The binder covered a largely helical patch on an archaeal winged helix-turn-helix transcriptional regulator. This surface takes in a helix near the start of the chain, a positively charged loop, and a later helix where greasy side chains sit among polar ones. The binder was a nanobody, which met the patch with its framework as well as its three CDR loops.

Target sequence: MKNELLILKALADETRLKIVELLIEGEKCVCEIFPYIKRTQSTISLQLEVLKKAGILDSKKQGRKVYYFISNNKIYSILELLGIKTDKKNKNNGNNKDYKNKTYKK

Starting nanobody: QVQLQESGGGLVQPGGSLRLSCAASGSTFIFDYMGWYRQVPGKERELVATIDKDGITKFADSARGRFTISRGNAKNTVYLQMNNLKPEDTAVYYCWSFTFDGSQIETWGQGTQVTVSS

Modelled complex:
């Protein structure tokens, strides 16, 4: 029971799942996520920390901002299986964040 | 099964204070986060304050400087001290807990009404 269950538990939330979807296209700070999610920035910031603790996201500082990005290649496969399209699959070298955002299917 | 019990809500005049309490039952581990969300009818629940197991706190901008969050002596007990209350603080306040250690990752209380009006 381990990292896989933590991942599934962390993704089992509408806001957290939407955050992960937005990050398919690349790293974002809270300010770039906020316009697409009808929640306060403090709520979004907490959900980002939950996703980071679950091993789904990581973060880096750039200037005064913290940028979040998908750090676990399995996430792209999970989203695709759920019907959330991604432009690109994970690369084998483990640090690749190359992907493009796609519109949800309706 | 983890359950959260809130108390301390009520009616208060603008500028007044309230202290909300929350205690968990059904758990022997310390949660990764405990805190408070609030909800106004027709809107989503939004973070008010959290405290993690190391005592690090986080506040919504609307609460910063007026509210404090603290742990009680009993395991998994938290308090929200709300000072200088404004009509905009009127909402149902929900205790919230989060942990990766249990089968129940998130738990919500039943909610307690806080009403700030003259």
């Amino acid at each position: 029971m381990k990292n896989e269950l933590l991942i599934l538990k962390a993704l089992a939330d509408e806001t957290r799942l939407k955050i992960v979807e937005l990050l398919i296209e690349g790293e974002k700070c809270v300010c770039e996520i906020f316009p697409y999610i009808k929640r306060t920035q403090s709520t979004i910031s907490l959900q980002l920390e939950v996703l980071k603790k679950a091993g789904i996201l990581d973060s880096k500082k750039q200037g005064r901002k913290v940028y979040y990005f998908i750090s676990n290649n399995k996430i792209y496969s999970i989203l695709e299986l759920l019907g959330i399209k991604t432009d690109k699959k994970n690369k084998n070298n483990g640090n690749n964040k190359d992907y493009k955002n796609k519109t949800y299917k309706k | 099964q983890v359950q959260l019990q809130e108390s301390g809500g009520g009616l208060v005049q603008p500028g007044g204070s309230l202290r909300l309490s929350c205690a968990a039952s059904g758990s022997t581990f310390i949660f990764d986060y405990m805190g408070w969300y609030r909800q106004v009818p027709g809107k989503e629940r939004e973070l008010v304050a959290t405290i993690d197991k190391d005592g690090i706190t986080k506040f919504a901008d609307s609460a910063r400087g007026r509210f404090t969050i603290s742990r009680g002596n009993a395991k998994n007990t938290v308090y929200l001290q709300m000072n200088n209350l404004k009509p905009e603080d009127t909402a149902v306040y929900y205790c919230w807990s989060f942990t990766f250690d249990g089968s129940q990752i998130e738990t919500w209380g039943q909610g307690t009404q806080v009403t700030v009006s003259s």

All structures and binding effects described here were computed, and none was measured. Residues are numbered sequentially along each chain, without an antibody numbering scheme. Each variant made one change to the running best, which at first was the starting nanobody.

## Variant 1: position 103

Changing S to D at position 103, in CDR3, had a neutral predicted effect. The serine had only grazed the target's K9, and the aspartate formed a backbone hydrogen bond with it. No salt bridge appeared despite the opposite charges, and the running best kept its serine.

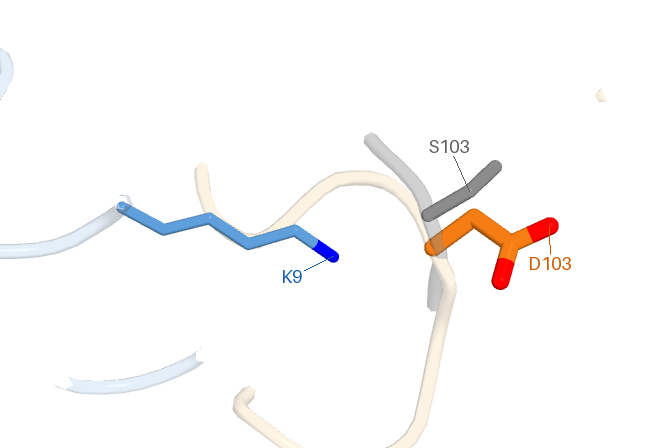
S to D at position 103 beside target K9, with the old side chain in gray, the new one in orange and target residues in blue. In every panel, a dashed line is a polar contact in that particular model; only those that persist from model to model count as bonds in the text.

## Variant 2: position 59

F to V at position 59, in CDR2, was predicted to leave the complex about as stable as before. The phenylalanine had brushed the target's S42, while valine made no lasting contact. So marginal a touch was apparently worth little. The change was not kept.

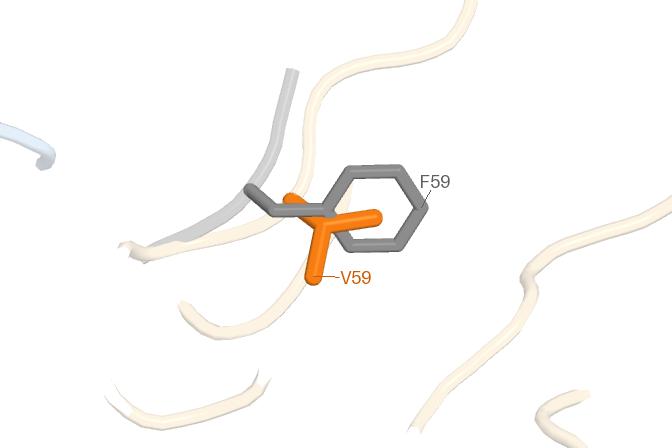
F to V at position 59, with no target residue near enough to be drawn.

## Variant 3: position 106

For E to H at position 106, in CDR3, the predicted effect was strongly negative. The glutamate had formed a salt bridge with the target's R16, though it also lay near the like-charged D13. The histidine variant could not be placed on the target with confidence. Histidine is mostly uncharged, so losing the attraction to R16 may have outweighed any relief near D13.

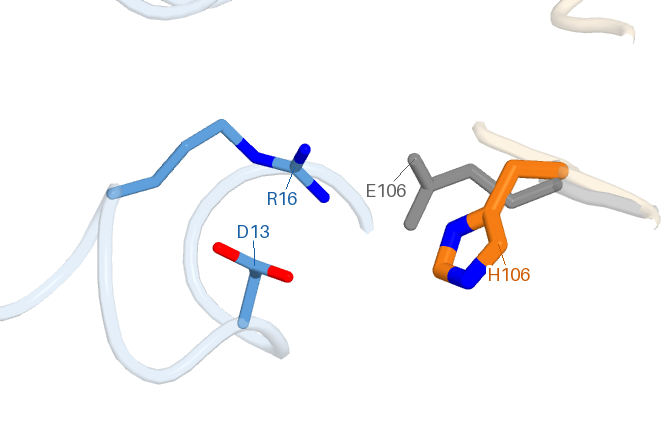
E to H at position 106, overlaid on the earlier pose, with target D13 and R16.

## Variant 4: position 98

Replacing F with Q at position 98, in CDR3, was predicted to destabilize the complex severely. The ring had rested against the target's V50, and with glutamine no reliable binding arrangement emerged. A flexible, polar amide is probably a poor cover for a hydrophobic valine. F98 stayed.

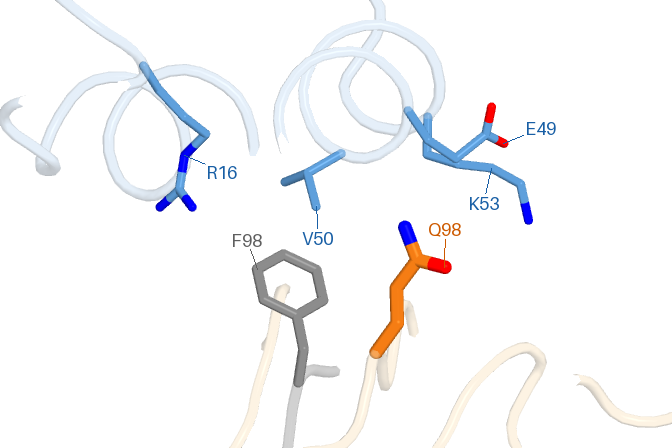
F to Q at position 98, with target R16, E49, V50 and K53.

## Variant 5: position 105

I to A at position 105, in CDR3, had a positive predicted effect and gave a new running best. Both side chains lay against the target's K9, so the contacts do not explain the gain. One possibility is that a methyl group keeps the contact while leaving the loop more room to settle.

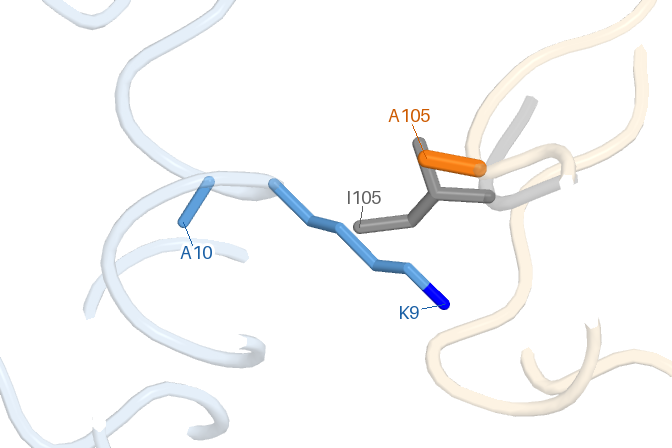
I to A at position 105, with target K9 and A10.

## Variant 6: position 58

With K to N at position 58, in CDR2, the predicted effect was sharply negative. The lysine had hydrogen-bonded to the target's S45 and leaned on S45 and L46. Asparagine only skimmed the target's S42 and L46. It can form hydrogen bonds too, but it seems too short to do lysine's job here.

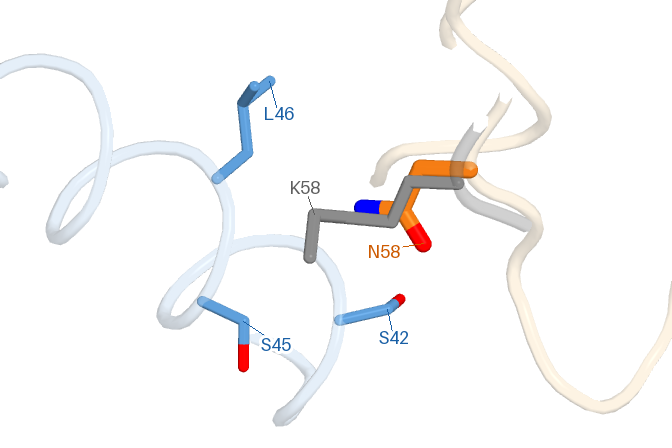
K to N at position 58, with target S42, S45 and L46.

## Variant 7: position 99

T to V at position 99, in CDR3, was predicted to destabilize the complex. The threonine's faint contact with the target's K9 disappeared. Next door, the binder's F100 gained contact with the target's V50 but lost its backbone hydrogen bond to K9. Valine matches threonine in shape and lacks its hydroxyl, which may have helped hold the loop in position. The threonine was retained.

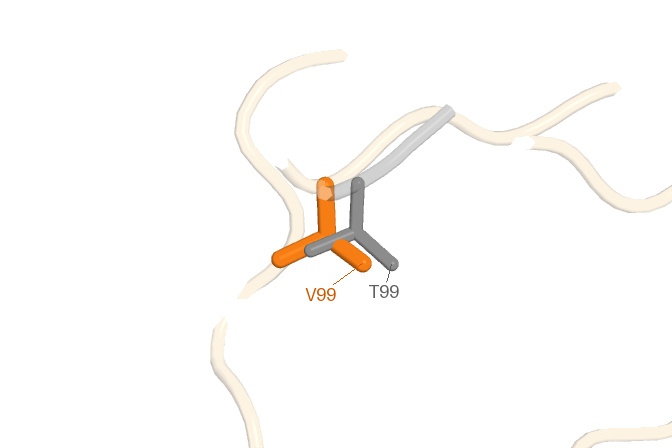
T to V at position 99, where no target residue lies close enough to appear.

## Variant 8: position 50

Changing T to S at position 50, in CDR2, was predicted to stabilize the complex, and this variant became the running best. Serine touched the target's L46 just as threonine had. Dropping a methyl group might ease a tight fit around that leucine, but the contacts reveal no cause.

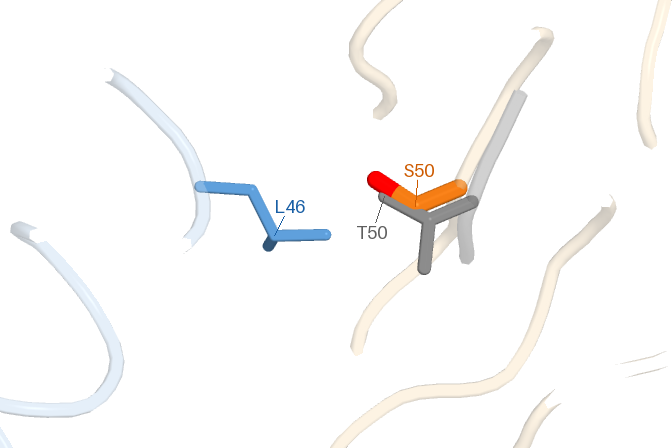
T to S at position 50, with target L46.

## Variant 9: position 33

The predicted effect of Y to V at position 33, in CDR1, was heavily negative. The tyrosine had spanned the target's L46, V50 and K53, three residues along one face of a helix. With valine, the modelled binding position became uncertain. Valine is hydrophobic, but it presumably lacks the reach to cover successive helical turns.

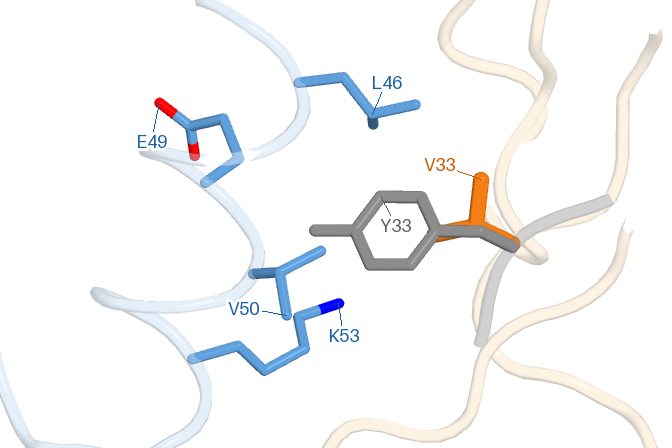
Y to V at position 33, set on the earlier pose, with target L46, E49, V50 and K53.

## Variant 10: position 105

A to W at position 105 had a negative predicted effect. Where alanine had met only the target's K9, tryptophan reached L6 and A10 as well. The binder's F100 picked up the target's V50, while the binder's Y33 lost it. The bulky ring may have pushed the interface out of its preferred fit, so that extra contact brought no benefit. Alanine, the smallest of the three residues tried here, stayed.

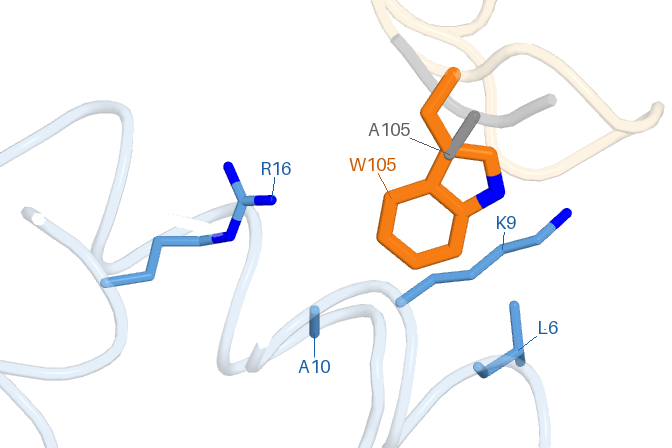
A to W at position 105, with target L6, K9, A10 and R16.

## Variant 11: position 58

K to G at position 58 was predicted to destabilize the complex greatly. In the running best, the lysine hydrogen-bonded to the target's S45 and lay along L46 and E49. The glycine variant had no dependable placement. Together with the asparagine result, this suggests that the position needs a side chain long enough to lie across the helix.

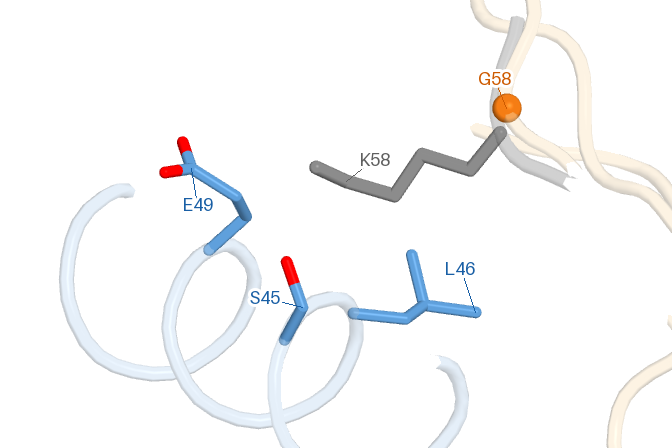
K to G at position 58, superimposed on the earlier pose, with target S45, L46 and E49.

## Variant 12: position 98

Changing F to T at position 98 had a large negative predicted effect. The phenylalanine's contact with the target's V50 was lost, and threonine found no steady partner. The binder's own K53 also came close to the target's K53, bringing two positive charges together. Both polar replacements had now fared badly, which points to a need for a large hydrophobic group here.

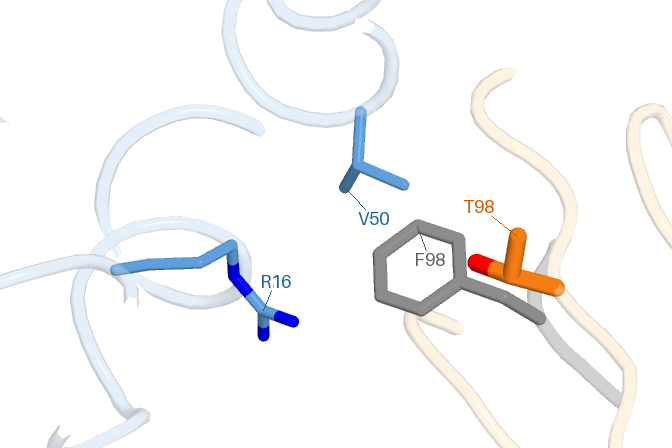
F to T at position 98, with target R16 and V50.

## Variant 13: position 96

W to I at position 96, in CDR3, was predicted to be strongly destabilizing. The tryptophan had pressed against the target's L46, and the isoleucine variant gave no trustworthy model of the complex. Hydrophobicity alone was apparently not enough, perhaps because a compact, branched side chain cannot fill the space of a broad double ring.

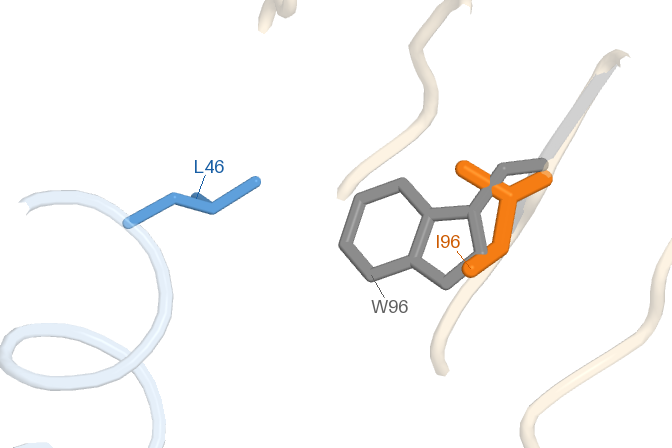
W to I at position 96, laid onto the earlier pose, with target L46.

## Variant 14: position 33

For Y to W at position 33, the predicted effect was positive, and the change was carried forward in a new running best. Tryptophan kept the tyrosine's contacts with the target's L46, V50 and K53 and added E49. The binder's F100 also gained packing against the target's K9 and A10. The wider ring probably covered the helix more fully, consistent with the poor showing of the much smaller valine.

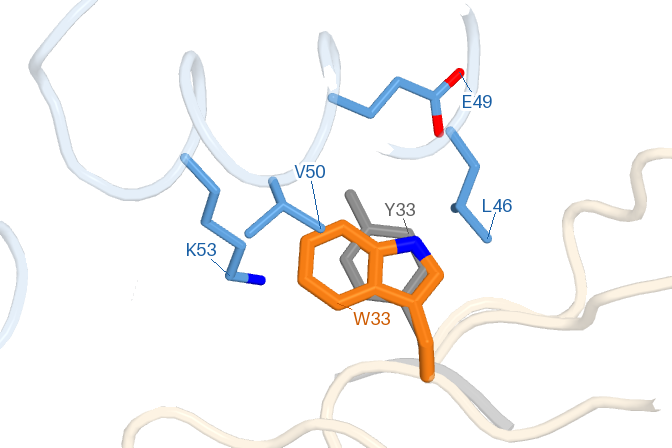
Y to W at position 33, with target L46, E49, V50 and K53.

## Variant 15: position 100

F to R at position 100, in CDR3, was predicted to destabilize the complex by a wide margin. The phenylalanine had bridged two target helices, touching L6, K9 and A10 on one and K53 and A54 on the other, with a backbone hydrogen bond to K9. Arginine kept only L6 and K53 and put its positive charge beside that lysine. The salt bridge from the binder's D32 to the target's K53 vanished too. Lost packing and charge repulsion likely both contributed.

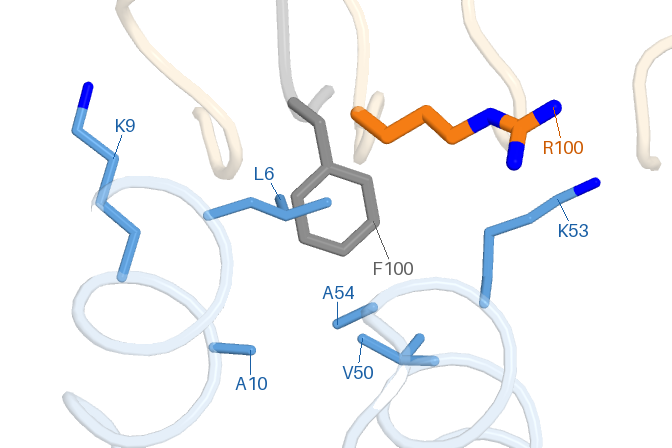
F to R at position 100, with target L6, K9, A10, V50, K53 and A54.

## Variant 16: position 102

G to R at position 102, in CDR3, had essentially no predicted effect. Both residues made a backbone hydrogen bond to the target's K9. A bond made through the main chain can survive a change of side chain, which may be why even arginine was tolerated. The running best kept glycine.

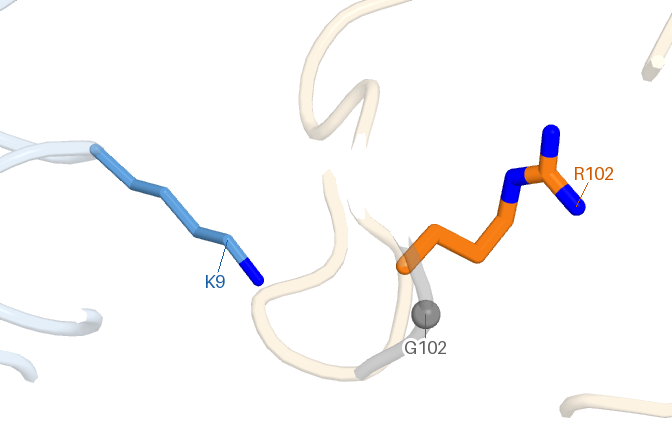
G to R at position 102, with target K9.

## Variant 17: position 96

The predicted effect of W to Y at position 96 was negative. Tyrosine scarcely reached the target's L46, against which tryptophan had packed. The binder's Y37 gained contact with that leucine, while its F100 lost the target's A10. Tyrosine cost less than isoleucine had, suggesting that an aromatic ring helps and that the larger one fits best. W96 remained.

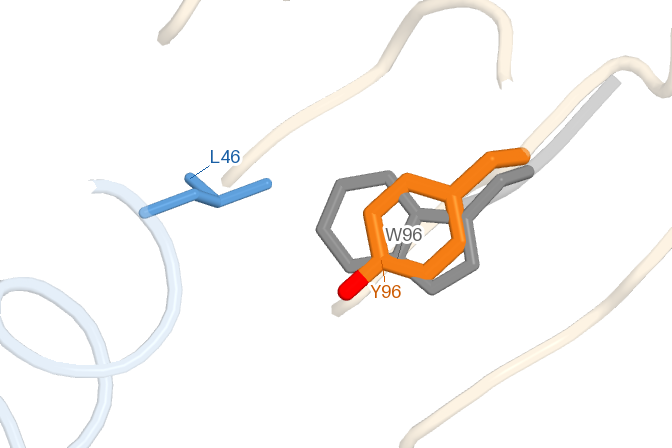
W to Y at position 96, with target L46.

## Variant 18: position 32

Changing D to I at position 32, in CDR1, had a strongly negative predicted effect. The aspartate had sat against the target's K53 and formed a salt bridge with it. With isoleucine, the nanobody could not be positioned reliably. Removing the lysine's charge partner is the likely reason.

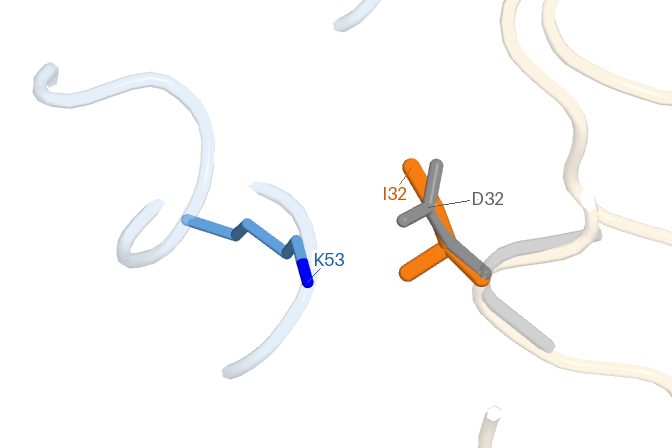
D to I at position 32, shown on the earlier pose, with target K53.

## Variant 19: position 58

K to R at position 58 was predicted neither to stabilize nor to destabilize the complex appreciably. Arginine kept the lysine's packing against the target's L46 but lost its contact and hydrogen bond with S45. That bond therefore seems dispensable. What lysine and arginine share, and asparagine and glycine lack, is length and a positive charge. The lysine was left in place.

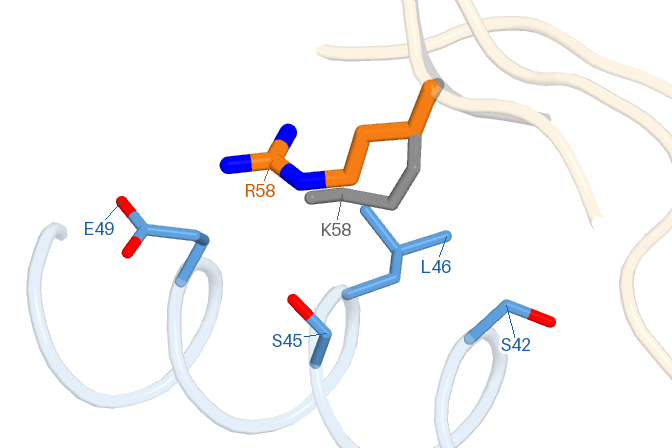
K to R at position 58, with target S42, S45, L46 and E49.

## What this target wants from a binder

The best design overall was variant 14, which combined I to A at position 105, T to S at position 50 and Y to W at position 33. It was predicted to form a much more stable complex than the starting nanobody, and its interface was modelled with confidence.

Final nanobody: QVQLQESGGGLVQPGGSLRLSCAASGSTFIFDWMGWYRQVPGKERELVASIDKDGITKFADSARGRFTISRGNAKNTVYLQMNNLKPEDTAVYYCWSFTFDGSQAETWGQGTQVTVSS

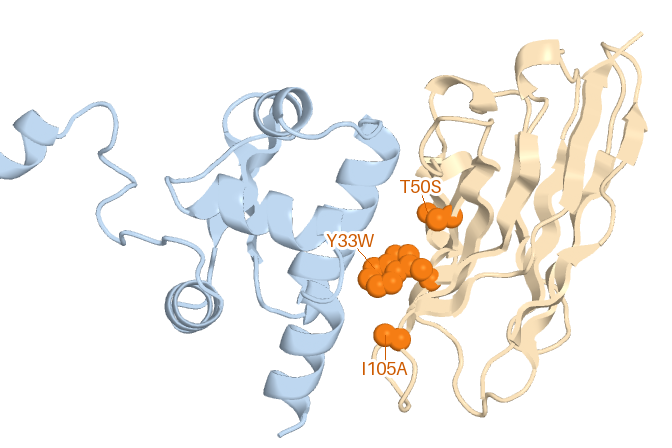
The whole final complex, with the target in pale blue, the binder in pale orange and the side chains that differ from the start as orange spheres.

Above all, the predictions favored large aromatic side chains over the target's L46, V50 and K53. Tryptophan did best at binder positions 33 and 96, and phenylalanine at 98 and 100, with F100 also reaching across to the target's L6, K9 and A10.

Around that core, they favored an acidic residue at binder position 32 to pair with the target's K53, and a long, positive one at 58. Glutamate was preferred to histidine at 106, although its salt bridge to the target's R16 was absent from the final model. Small residues suited positions 50 and 105, and threonine was preferred to valine at 99. Positions 59, 102 and 103 each tolerated the one change tried.

The binder's framework residues Y37, E44, R45, E46 and L47 contacted the target between R39 and Q47, including a salt bridge from binder E46 to target R39. None was changed, so their contribution went untested.

The predictions argued against shrinking the aromatic core or making it polar, stripping the charge from position 32, shortening position 58, adding bulk at 105, and placing a positive charge next to the target's K53.